# Mutating a minibinder against a bacterial DUF488 protein

A leucine projects from a loop of the target, a bacterial DUF488 domain-containing protein, and side chains from all three helices of a 71-residue minibinder gather around it. All structures and binding effects described here are computed, not measured.

Target sequence: MVVCTIGFAKKNLKAFISKLRAADVKKVVDIRLHNTLQLAGYAKKDDLEYVLDLVGIGYEHHPELAPTEEILDGYKKKGISWAEYERLFRALLAERDPLKNSPLARQPGPICILCAEDKPTQCHRRLVAEHFTERVHGVEIRHL

Starting binder: QIVMTEELKKKFDDLQKKLLEEFGEDMTFEQFLEEVRADIRRYPEDFPGLDPDNLTEKQVEDLIEKYMIAD

Folding the sequences together gives this model.
Amino acid sequence: MVVCTIGFAKKNLKAFISKLRAADVKKVVDIRLHNTLQLAGYAKKDDLEYVLDLVGIGYEHHPELAPTEEILDGYKKKGISWAEYERLFRALLAERDPLKNSPLARQPGPICILCAEDKPTQCHRRLVAEHFTERVHGVEIRHL
Amino acid sequence: QIVMTEELKKKFDDLQKKLLEEFGEDMTFEQFLEEVRADIRRYPEDFPGLDPDNLTEKQVEDLIEKYMIAD
Repeated sequence: MVVCTIGFAKKNLKAFISKLRAADVKKVVDIRLHNTLQLAGYAKKDDLEYVLDLVGIGYEHHPELAPTEEILDGYKKKGISWAEYERLFRALLAERDPLKNSPLARQPGPICILCAEDKPTQCHRRLVAEHFTERVHGVEIRHL
Repeated sequence: QIVMTEELKKKFDDLQKKLLEEFGEDMTFEQFLEEVRADIRRYPEDFPGLDPDNLTEKQVEDLIEKYMIAD
């Protein structure tokens, strides 16, 4: 199973779609807590879903893979470190066990996990991708 | 008409810088307000208790922060 990740920061629409198509992505899995609060034109929930549909890519919002408001606020507003955010978010995923009964764990084609950040290194999309490797056999991660 | 206090101006300047650097969006304060009003009308459940036609300065300050921390 191939699990891609992508962020829309620093990518125009052409670059964003080109990366998804080059990786043969079949479904974008949006893990943003709030997929309606983006001021970048193509990344707002309904606009993103429509653009992806035009190129034959599925779109699903999975808030069970998003941080809680408290974890997000802690990192973004209250200055908790990335190391502490990572610990809290991994504990959240372990508690939720979101792949246990999810069709996402059985997708035949590449899926792509979406968030805003340019790089995956300090983004929860990397932690979600790693969670897939822990719960699903034979997962390959590709950061696009 | 919302008056730009020093505090509101600073918070909006930070958001504007983020939008330009990360997303290439060069957005004026008036454009931001129109986008926010449109979002409140389209997704009212994400903005409980807000009237897009009667936003206060404090409400706009809180909205700037809400958009600043969005993931």

That leucine is target L39, initially surrounded by binder L19, M27, F32, E35 and Y67. Nearby, target L37 meets binder F47, K66, Y67 and A70, while binder F23 lies against target F8, A9, Q38 and A40. Charged target residues, including K44, D46, K76 and K77, border these largely nonpolar contacts. Each round mutates the best design so far and is compared with it.

## Round 1: E22Q+Y43L+E65K

E22Q+Y43L+E65K is predicted to destabilize the complex and is dropped. Beforehand, binder E22 makes a backbone hydrogen bond with target K10, binder Y43 touches target T36 and hydrogen-bonds to target D46, and binder E65 lies against target K77. The mutant cannot be placed reliably. Leucine's inability to replace the tyrosine's hydrogen bond is one possible cause.

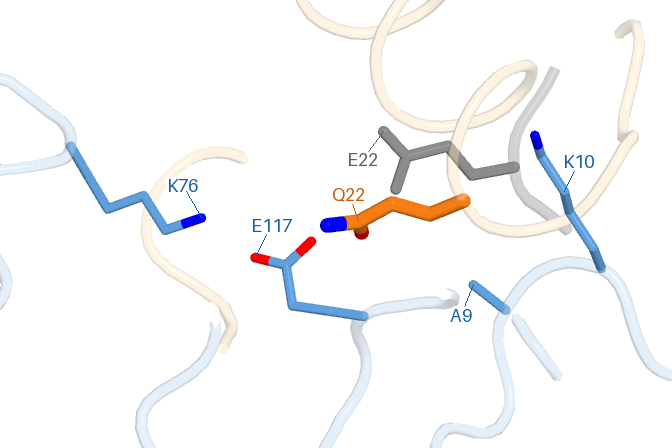
Binder E22Q, with the old side chain gray, the new one orange, and target A9, K10, K76 and E117 blue. Only one of the repeated predictions is pictured each time, with dashes for its possible hydrogen bonds; the text counts only contacts that most of the models share.

## Round 2: E65I

E65I leaves predicted stability about the same and is not kept. The glutamate rests against target K77, whereas isoleucine only grazes it. An acid beside this lysine looks favorable but seems to contribute little, as is common for charges exposed to water.

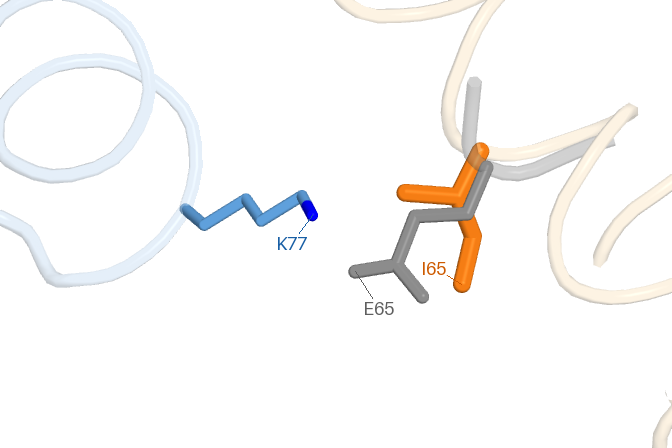
Binder E65I beside target K77.

## Round 3: E65W

With E65W, no appreciable change in stability is predicted, and the glutamate stays. The tryptophan lies against target K76 as well as K77, but binder I69 loses its contact with K77. The larger side chain may simply take over surface that a neighbor already covers.

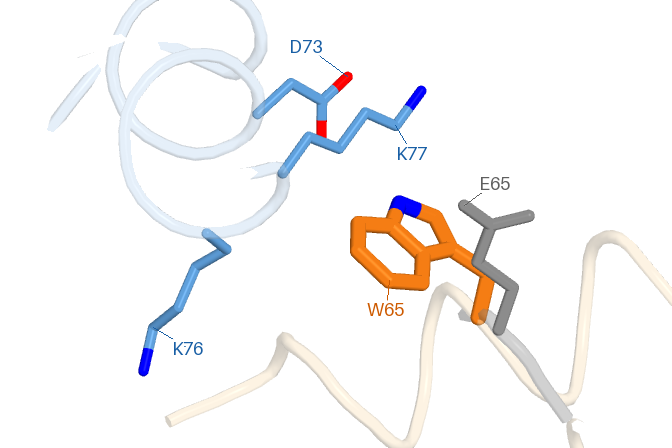
Binder E65W with target D73, K76 and K77.

## Round 4: E25Y+F32M+I69Y

E25Y+F32M+I69Y is predicted to stabilize the complex, and all three mutations are carried forward. Binder Y25 covers target L39 and A40, where glutamate reaches only A40. Binder M32 has less contact with L39 than the phenylalanine, and binder Y69, like isoleucine, meets target K76 and K77. Elsewhere, binder D39 and Y43 settle against target K44, and binder Y67 against target Q38. An aromatic ring plausibly suits the nonpolar loop better than a carboxylate, though no mutation can be credited separately.

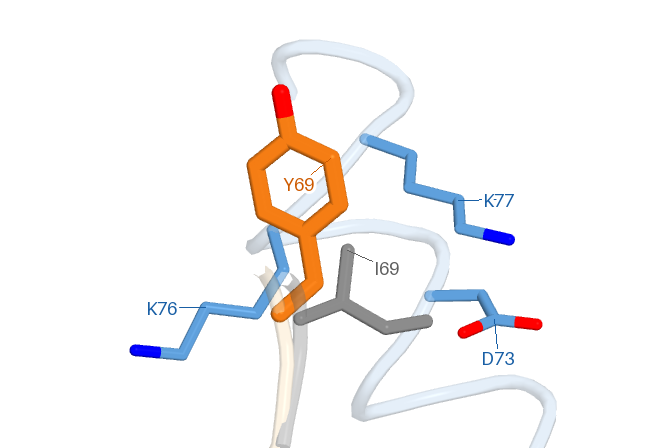
Binder I69Y near target D73, K76 and K77.

## Round 5: D39P+R42A+Y69E

D39P+R42A+Y69E is predicted to destabilize the complex severely and is discarded. It removes the salt bridges from binder D39 to target K44 and from binder R42 to target D46 and D47, along with the ring against target K76 and K77. No dependable pose emerges. Those losses may matter, and proline, lacking a backbone amide hydrogen, may also distort the binder's second helix.

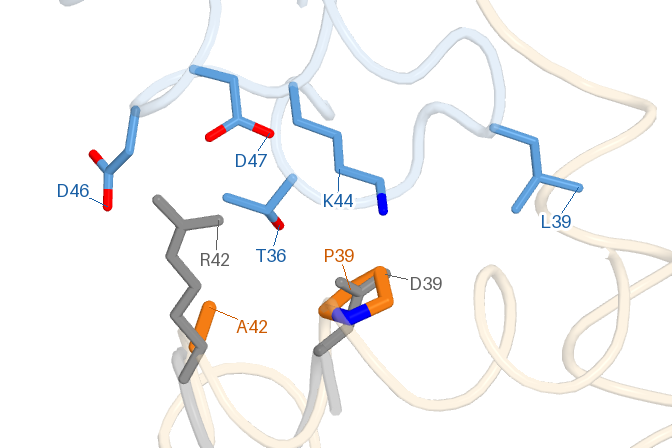
Binder D39P+R42A with target T36, L39, K44, D46 and D47.

## Round 6: D39W+Y43E+D46H

A large destabilization is predicted for D39W+Y43E+D46H, which is set aside. In the parent, binder D39 pairs with target K44, binder Y43 contacts target T36, K44 and D46, and binder D46 hydrogen-bonds to target T36. The mutant's placement is uncertain, but tryptophan could crowd the site, and the new glutamate could repel target D46.

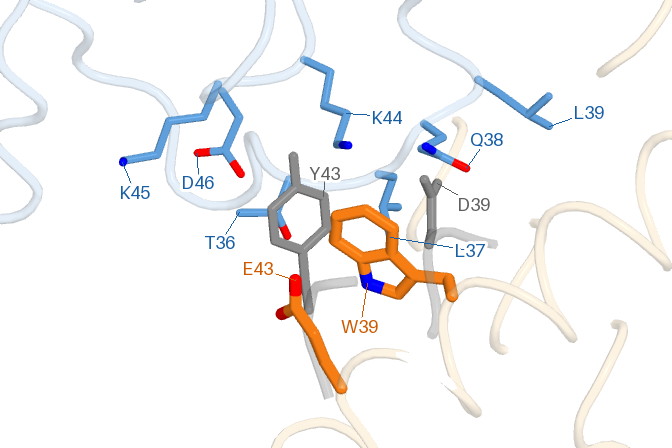
Binder D39W+Y43E with target residues including T36, L39, K44 and D46.

## Round 7: Y25N+A70L+D71N

Y25N+A70L+D71N is predicted to destabilize the complex and is not retained. Binder N25 trades the ring's packing against target L39 and A40 for a hydrogen bond to the L39 backbone. Binder L70 reaches target Q38 in addition to L37. Binder N71 keeps a hydrogen bond to target L33 but loses those to H34 and A116, as well as contact with R32. Poorer coverage of the loop or a looser C-terminus could explain the result.

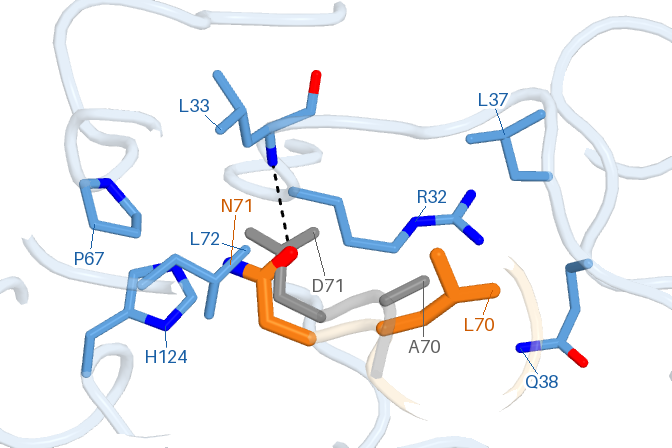
Binder A70L+D71N with target residues including R32, L33, L37, L72 and H124.

## Round 8: M27L

M27L is predicted to be neutral, so the methionine remains. Both side chains only brush target L39, and exchanging one nonpolar group for another at such a marginal contact apparently matters little.

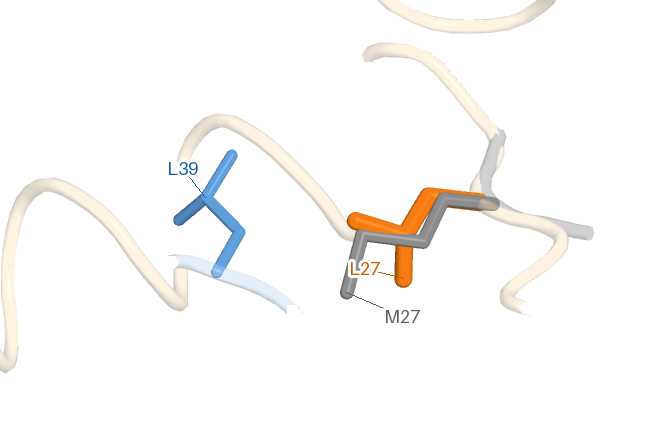
Binder M27L beside target L39.

## Round 9: A38E

Predicted stability is essentially unchanged by A38E, which is not adopted. Neither alanine nor glutamate at this position in the binder's second helix has a lasting contact with the target, so the added charge finds no partner there.

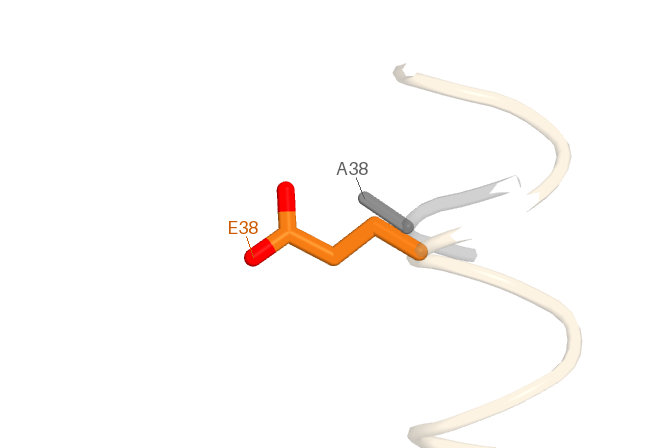
Binder A38E, with no target residue close enough to draw.

## Round 10: Y69K

Y69K is predicted neither to stabilize nor to destabilize the complex, and the tyrosine stays. The ring lies against target K76 and K77, while lysine keeps K76 and forms salt bridges with target E69 and D73. Binder Y25 gains target G41 and binder Y43 shifts from target K44 to K45, but binder F23 and D39 lose packing against target A40 and K44, respectively. Gains and losses may cancel.

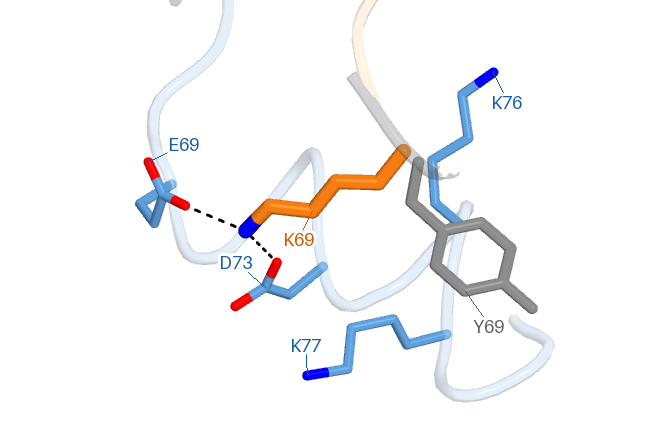
Binder Y69K with target E69, D73, K76 and K77.

## Round 11: E45D

E45D has no clear effect on predicted stability and is not kept. Neither acid in this binder loop engages the target consistently. Binder Y25 picks up a contact with target G41, without evident benefit.

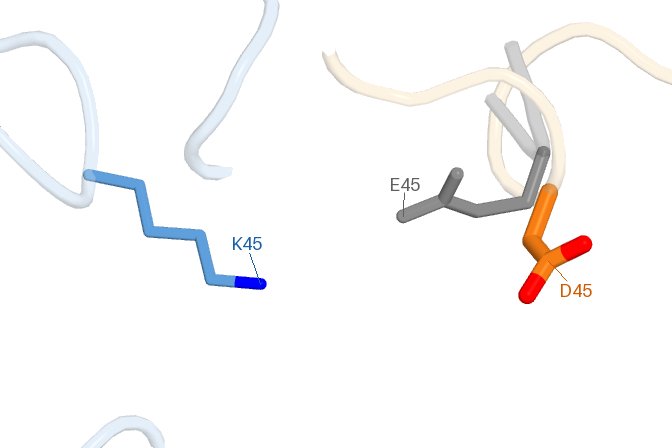
Binder E45D near target K45.

## Round 12: K11L

K11L is predicted to stabilize the complex and joins the best design so far. Neither residue at this first-helix position holds a contact with the target. Binder Y25 gains target G41, binder Y43 moves from target K44 to K45, and binder F23 and D39 lose packing against target A40 and K44. The same shifts accompany the neutral Y69K, so they do not explain the gain. Leucine may instead firm up the binder's own fold.

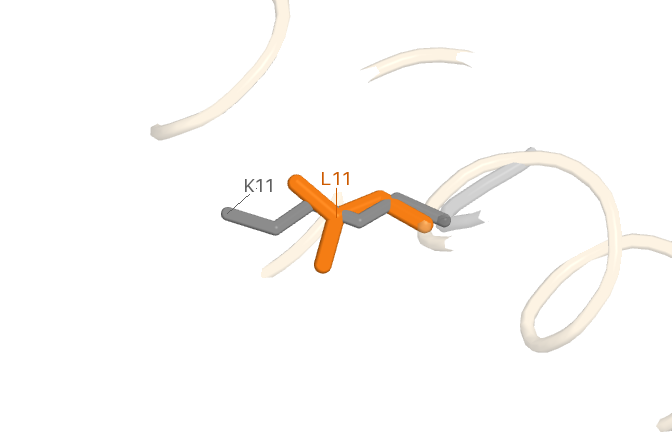
Binder K11L, with no target residue within drawing distance.

## Round 13: M27L+F47Y+Y69R

For M27L+F47Y+Y69R, the prediction is a strongly destabilized complex, and the set is dropped. Binder position 27 loses a faint contact with target A40, and binder Y47 still meets target L37, although binder A70 no longer does. Binder R69 forms a salt bridge with target D73 but brings its positive charge close to K77, which the tyrosine packs against. That repulsion, or a hydroxyl beside nonpolar L37, may be responsible; M27L is less suspect, being neutral alone.

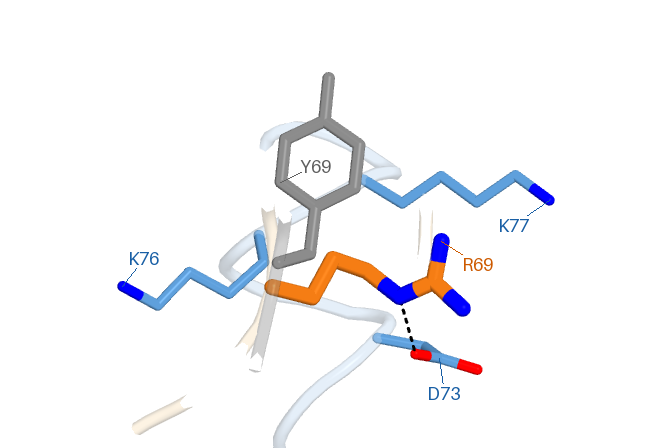
Binder Y69R with target D73, K76 and K77.

## Round 14: D39N

D39N leaves the complex about as stable in the prediction and is not adopted in this round. The salt bridge with target K44 gives way to a hydrogen bond to the backbone of target T36. Binder M32 and Y67 gain contact with target L39 and Q38, respectively, while binder R42 comes near the like-charged K44. A neutral hydrogen-bonding group can apparently stand in for the acid.

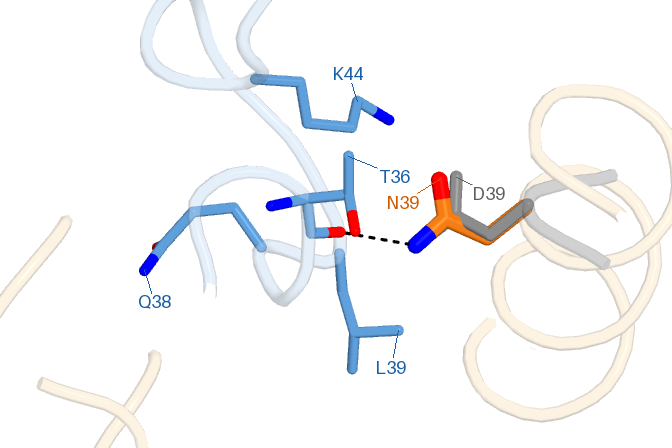
Binder D39N with target T36, Q38, L39 and K44.

## Round 15: F23Q+Y43R+F47Y

F23Q+Y43R+F47Y is predicted to destabilize the complex greatly and is discarded. Binder F23 sits against target F8, A9 and Q38, whereas glutamine only skims F8, A40 and G41. Binder R43 exchanges packing against target T36 and K45 for a salt bridge with target D46. Binder Y47 scarcely reaches target L37, which also loses binder K66. The new ion pair seems a poor replacement for so much aromatic packing.

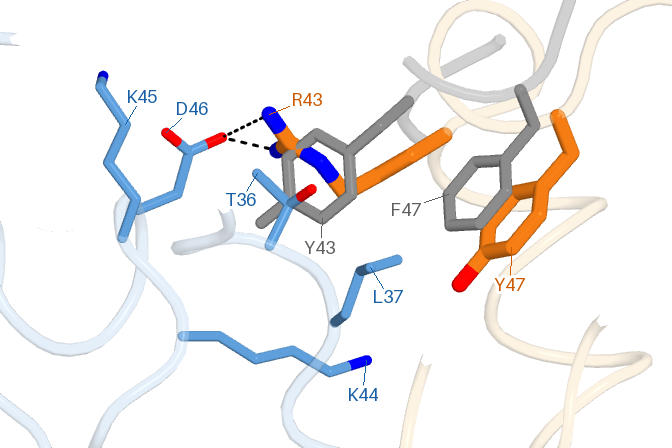
Binder Y43R+F47Y with target T36, L37, K44, K45 and D46.

## Round 16: E21K+F23I+D39E

With E21K+F23I+D39E, a much less stable complex is predicted, and none of the mutations is kept. Binder position 21 only grazes target K10 with either charge. Binder E39 preserves the salt bridge to target K44, and binder E35 adds another. Binder I23, however, touches target A40 instead of F8, A9 and Q38, suggesting that a nonpolar side chain here also needs the ring's reach.

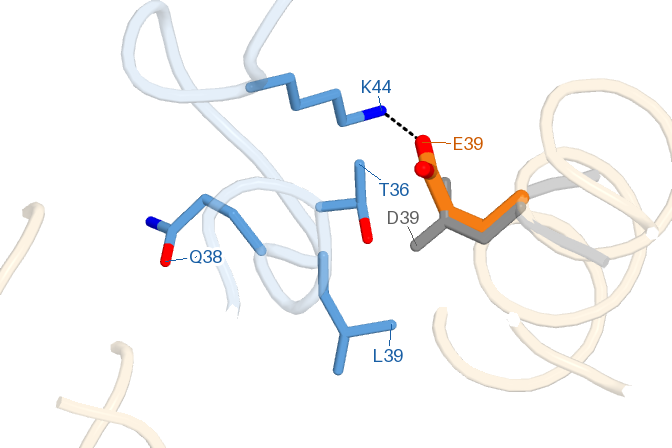
Binder D39E near target T36, Q38, L39 and K44.

## Round 17: F23E+Y69R+D71Q

F23E+Y69R+D71Q is predicted to destabilize the complex and is set aside. Binder E23 leaves target F8, A9 and Q38 for A40, and binder R69 again pairs with target D73 while approaching K77. Binder Q71 leaves target L72 and H124 to hydrogen-bond with the backbone of target L37 and L39. This relocation suggests a shifted pose, making the cost hard to assign.

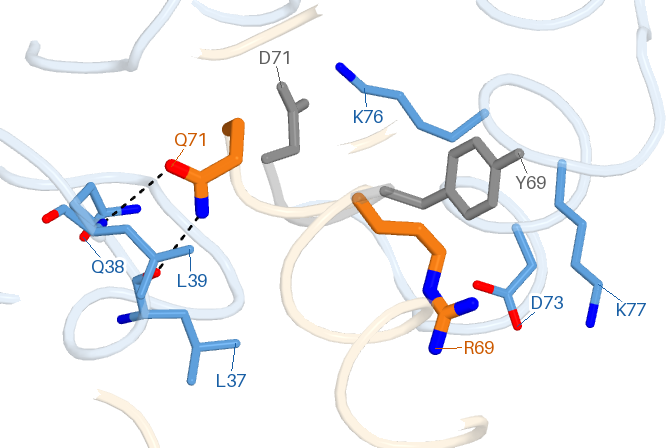
Binder Y69R+D71Q, with the old binder laid onto the new pose, beside target L37, Q38, L39, D73, K76 and K77.

## Round 18: D39N+P48K+M68L

Together, D39N+P48K+M68L are predicted to stabilize the complex and are carried forward. Binder N39 replaces the salt bridge to target K44 with a hydrogen bond and also bonds to the backbone of target T36 and Q38. Binder Y43 and E65 gain packing against target K44 and K77, respectively, although binder R42 nears K44. Binder positions 48 and 68 have no persistent target contact before or after. Since D39N alone is neutral, one or both probably help indirectly, perhaps by adjusting the binder's shape.

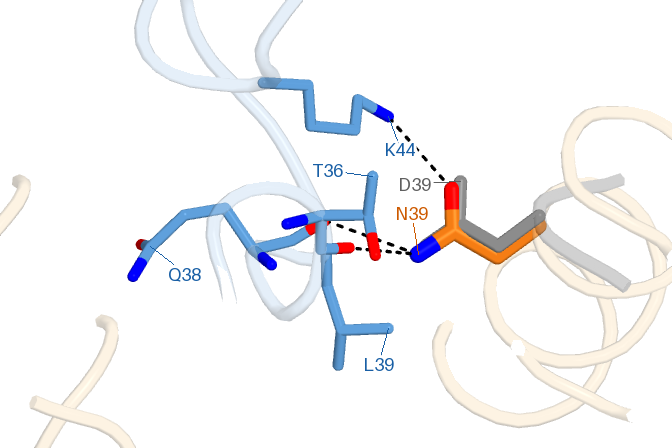
Binder D39N beside target T36, Q38, L39 and K44.

## Round 19: L33Y

L33Y is predicted to stabilize the complex and is kept. Neither side chain at this second-helix position engages the target steadily. One turn along, binder V36 now meets target L39, while binder N39 loses its bond to target T36 and binder E65 its packing against target K77. The tyrosine may nudge the helix, but the contacts do not establish a cause.

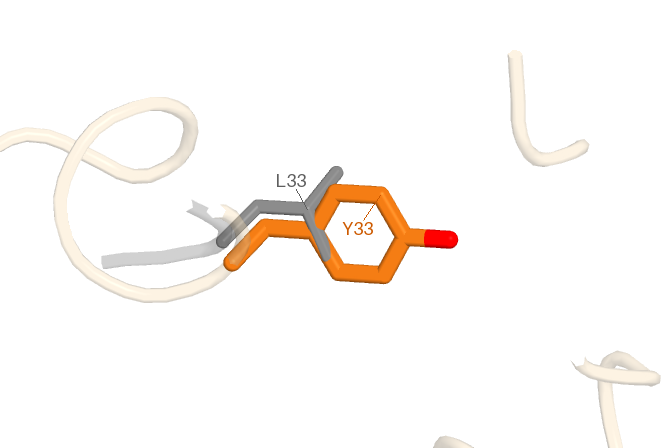
Binder L33Y, with no target residue near enough to show.

## The final design: K11L+E25Y+F32M+L33Y+D39N+P48K+M68L+I69Y

The design from round 19 is the best overall. Its interface is modelled with confidence, and its complex is predicted to be far more stable than the starting one.

Final binder: QIVMTEELKKLFDDLQKKLLEEFGYDMTFEQMYEEVRANIRRYPEDFKGLDPDNLTEKQVEDLIEKYLYAD

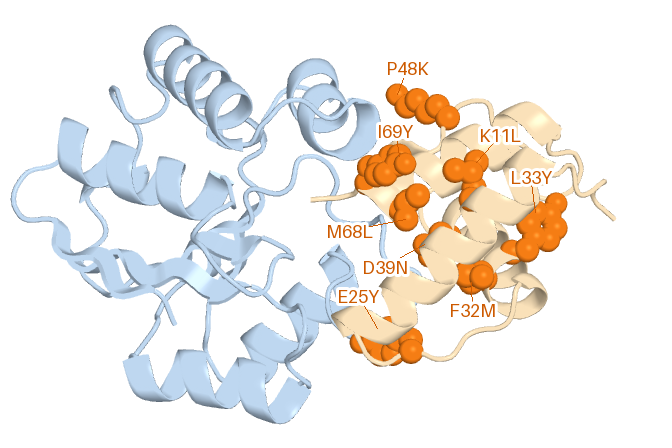
The whole final complex, with the target pale blue, the binder pale orange and side chains that differ from the start as orange spheres.

## What the target wants from a binder

The predictions favor a largely nonpolar, aromatic-rich enclosure for the target's loop. Binder M27, M32, V36 and Y67 surround target L39, binder F47 and A70 cover target L37, binder Y25 lies over target A40 and G41, and binder F23 reaches target F8 and A9.

Around this core, they favor well-placed polar groups: a small hydrogen-bonding side chain at binder position 39, binder R42 facing target D46 and D47, binder Y43 both packing and bonding to target D46, and binder D71 against the backbone of target L33 and A116. Binder position 65 accepts glutamate, isoleucine or tryptophan, and position 69 tyrosine or lysine. Away from direct contact, binder L11 and Y33 each improve predicted stability.

The predictions disfavor replacing binder F23, R42, Y43 or D71, adding a hydroxyl to F47, and placing proline or tryptophan at position 39 or arginine at 69. These cautions all come from combined mutations, so individual costs remain uncertain. Extra salt bridges bring no predicted gain where they come at the expense of aromatic packing.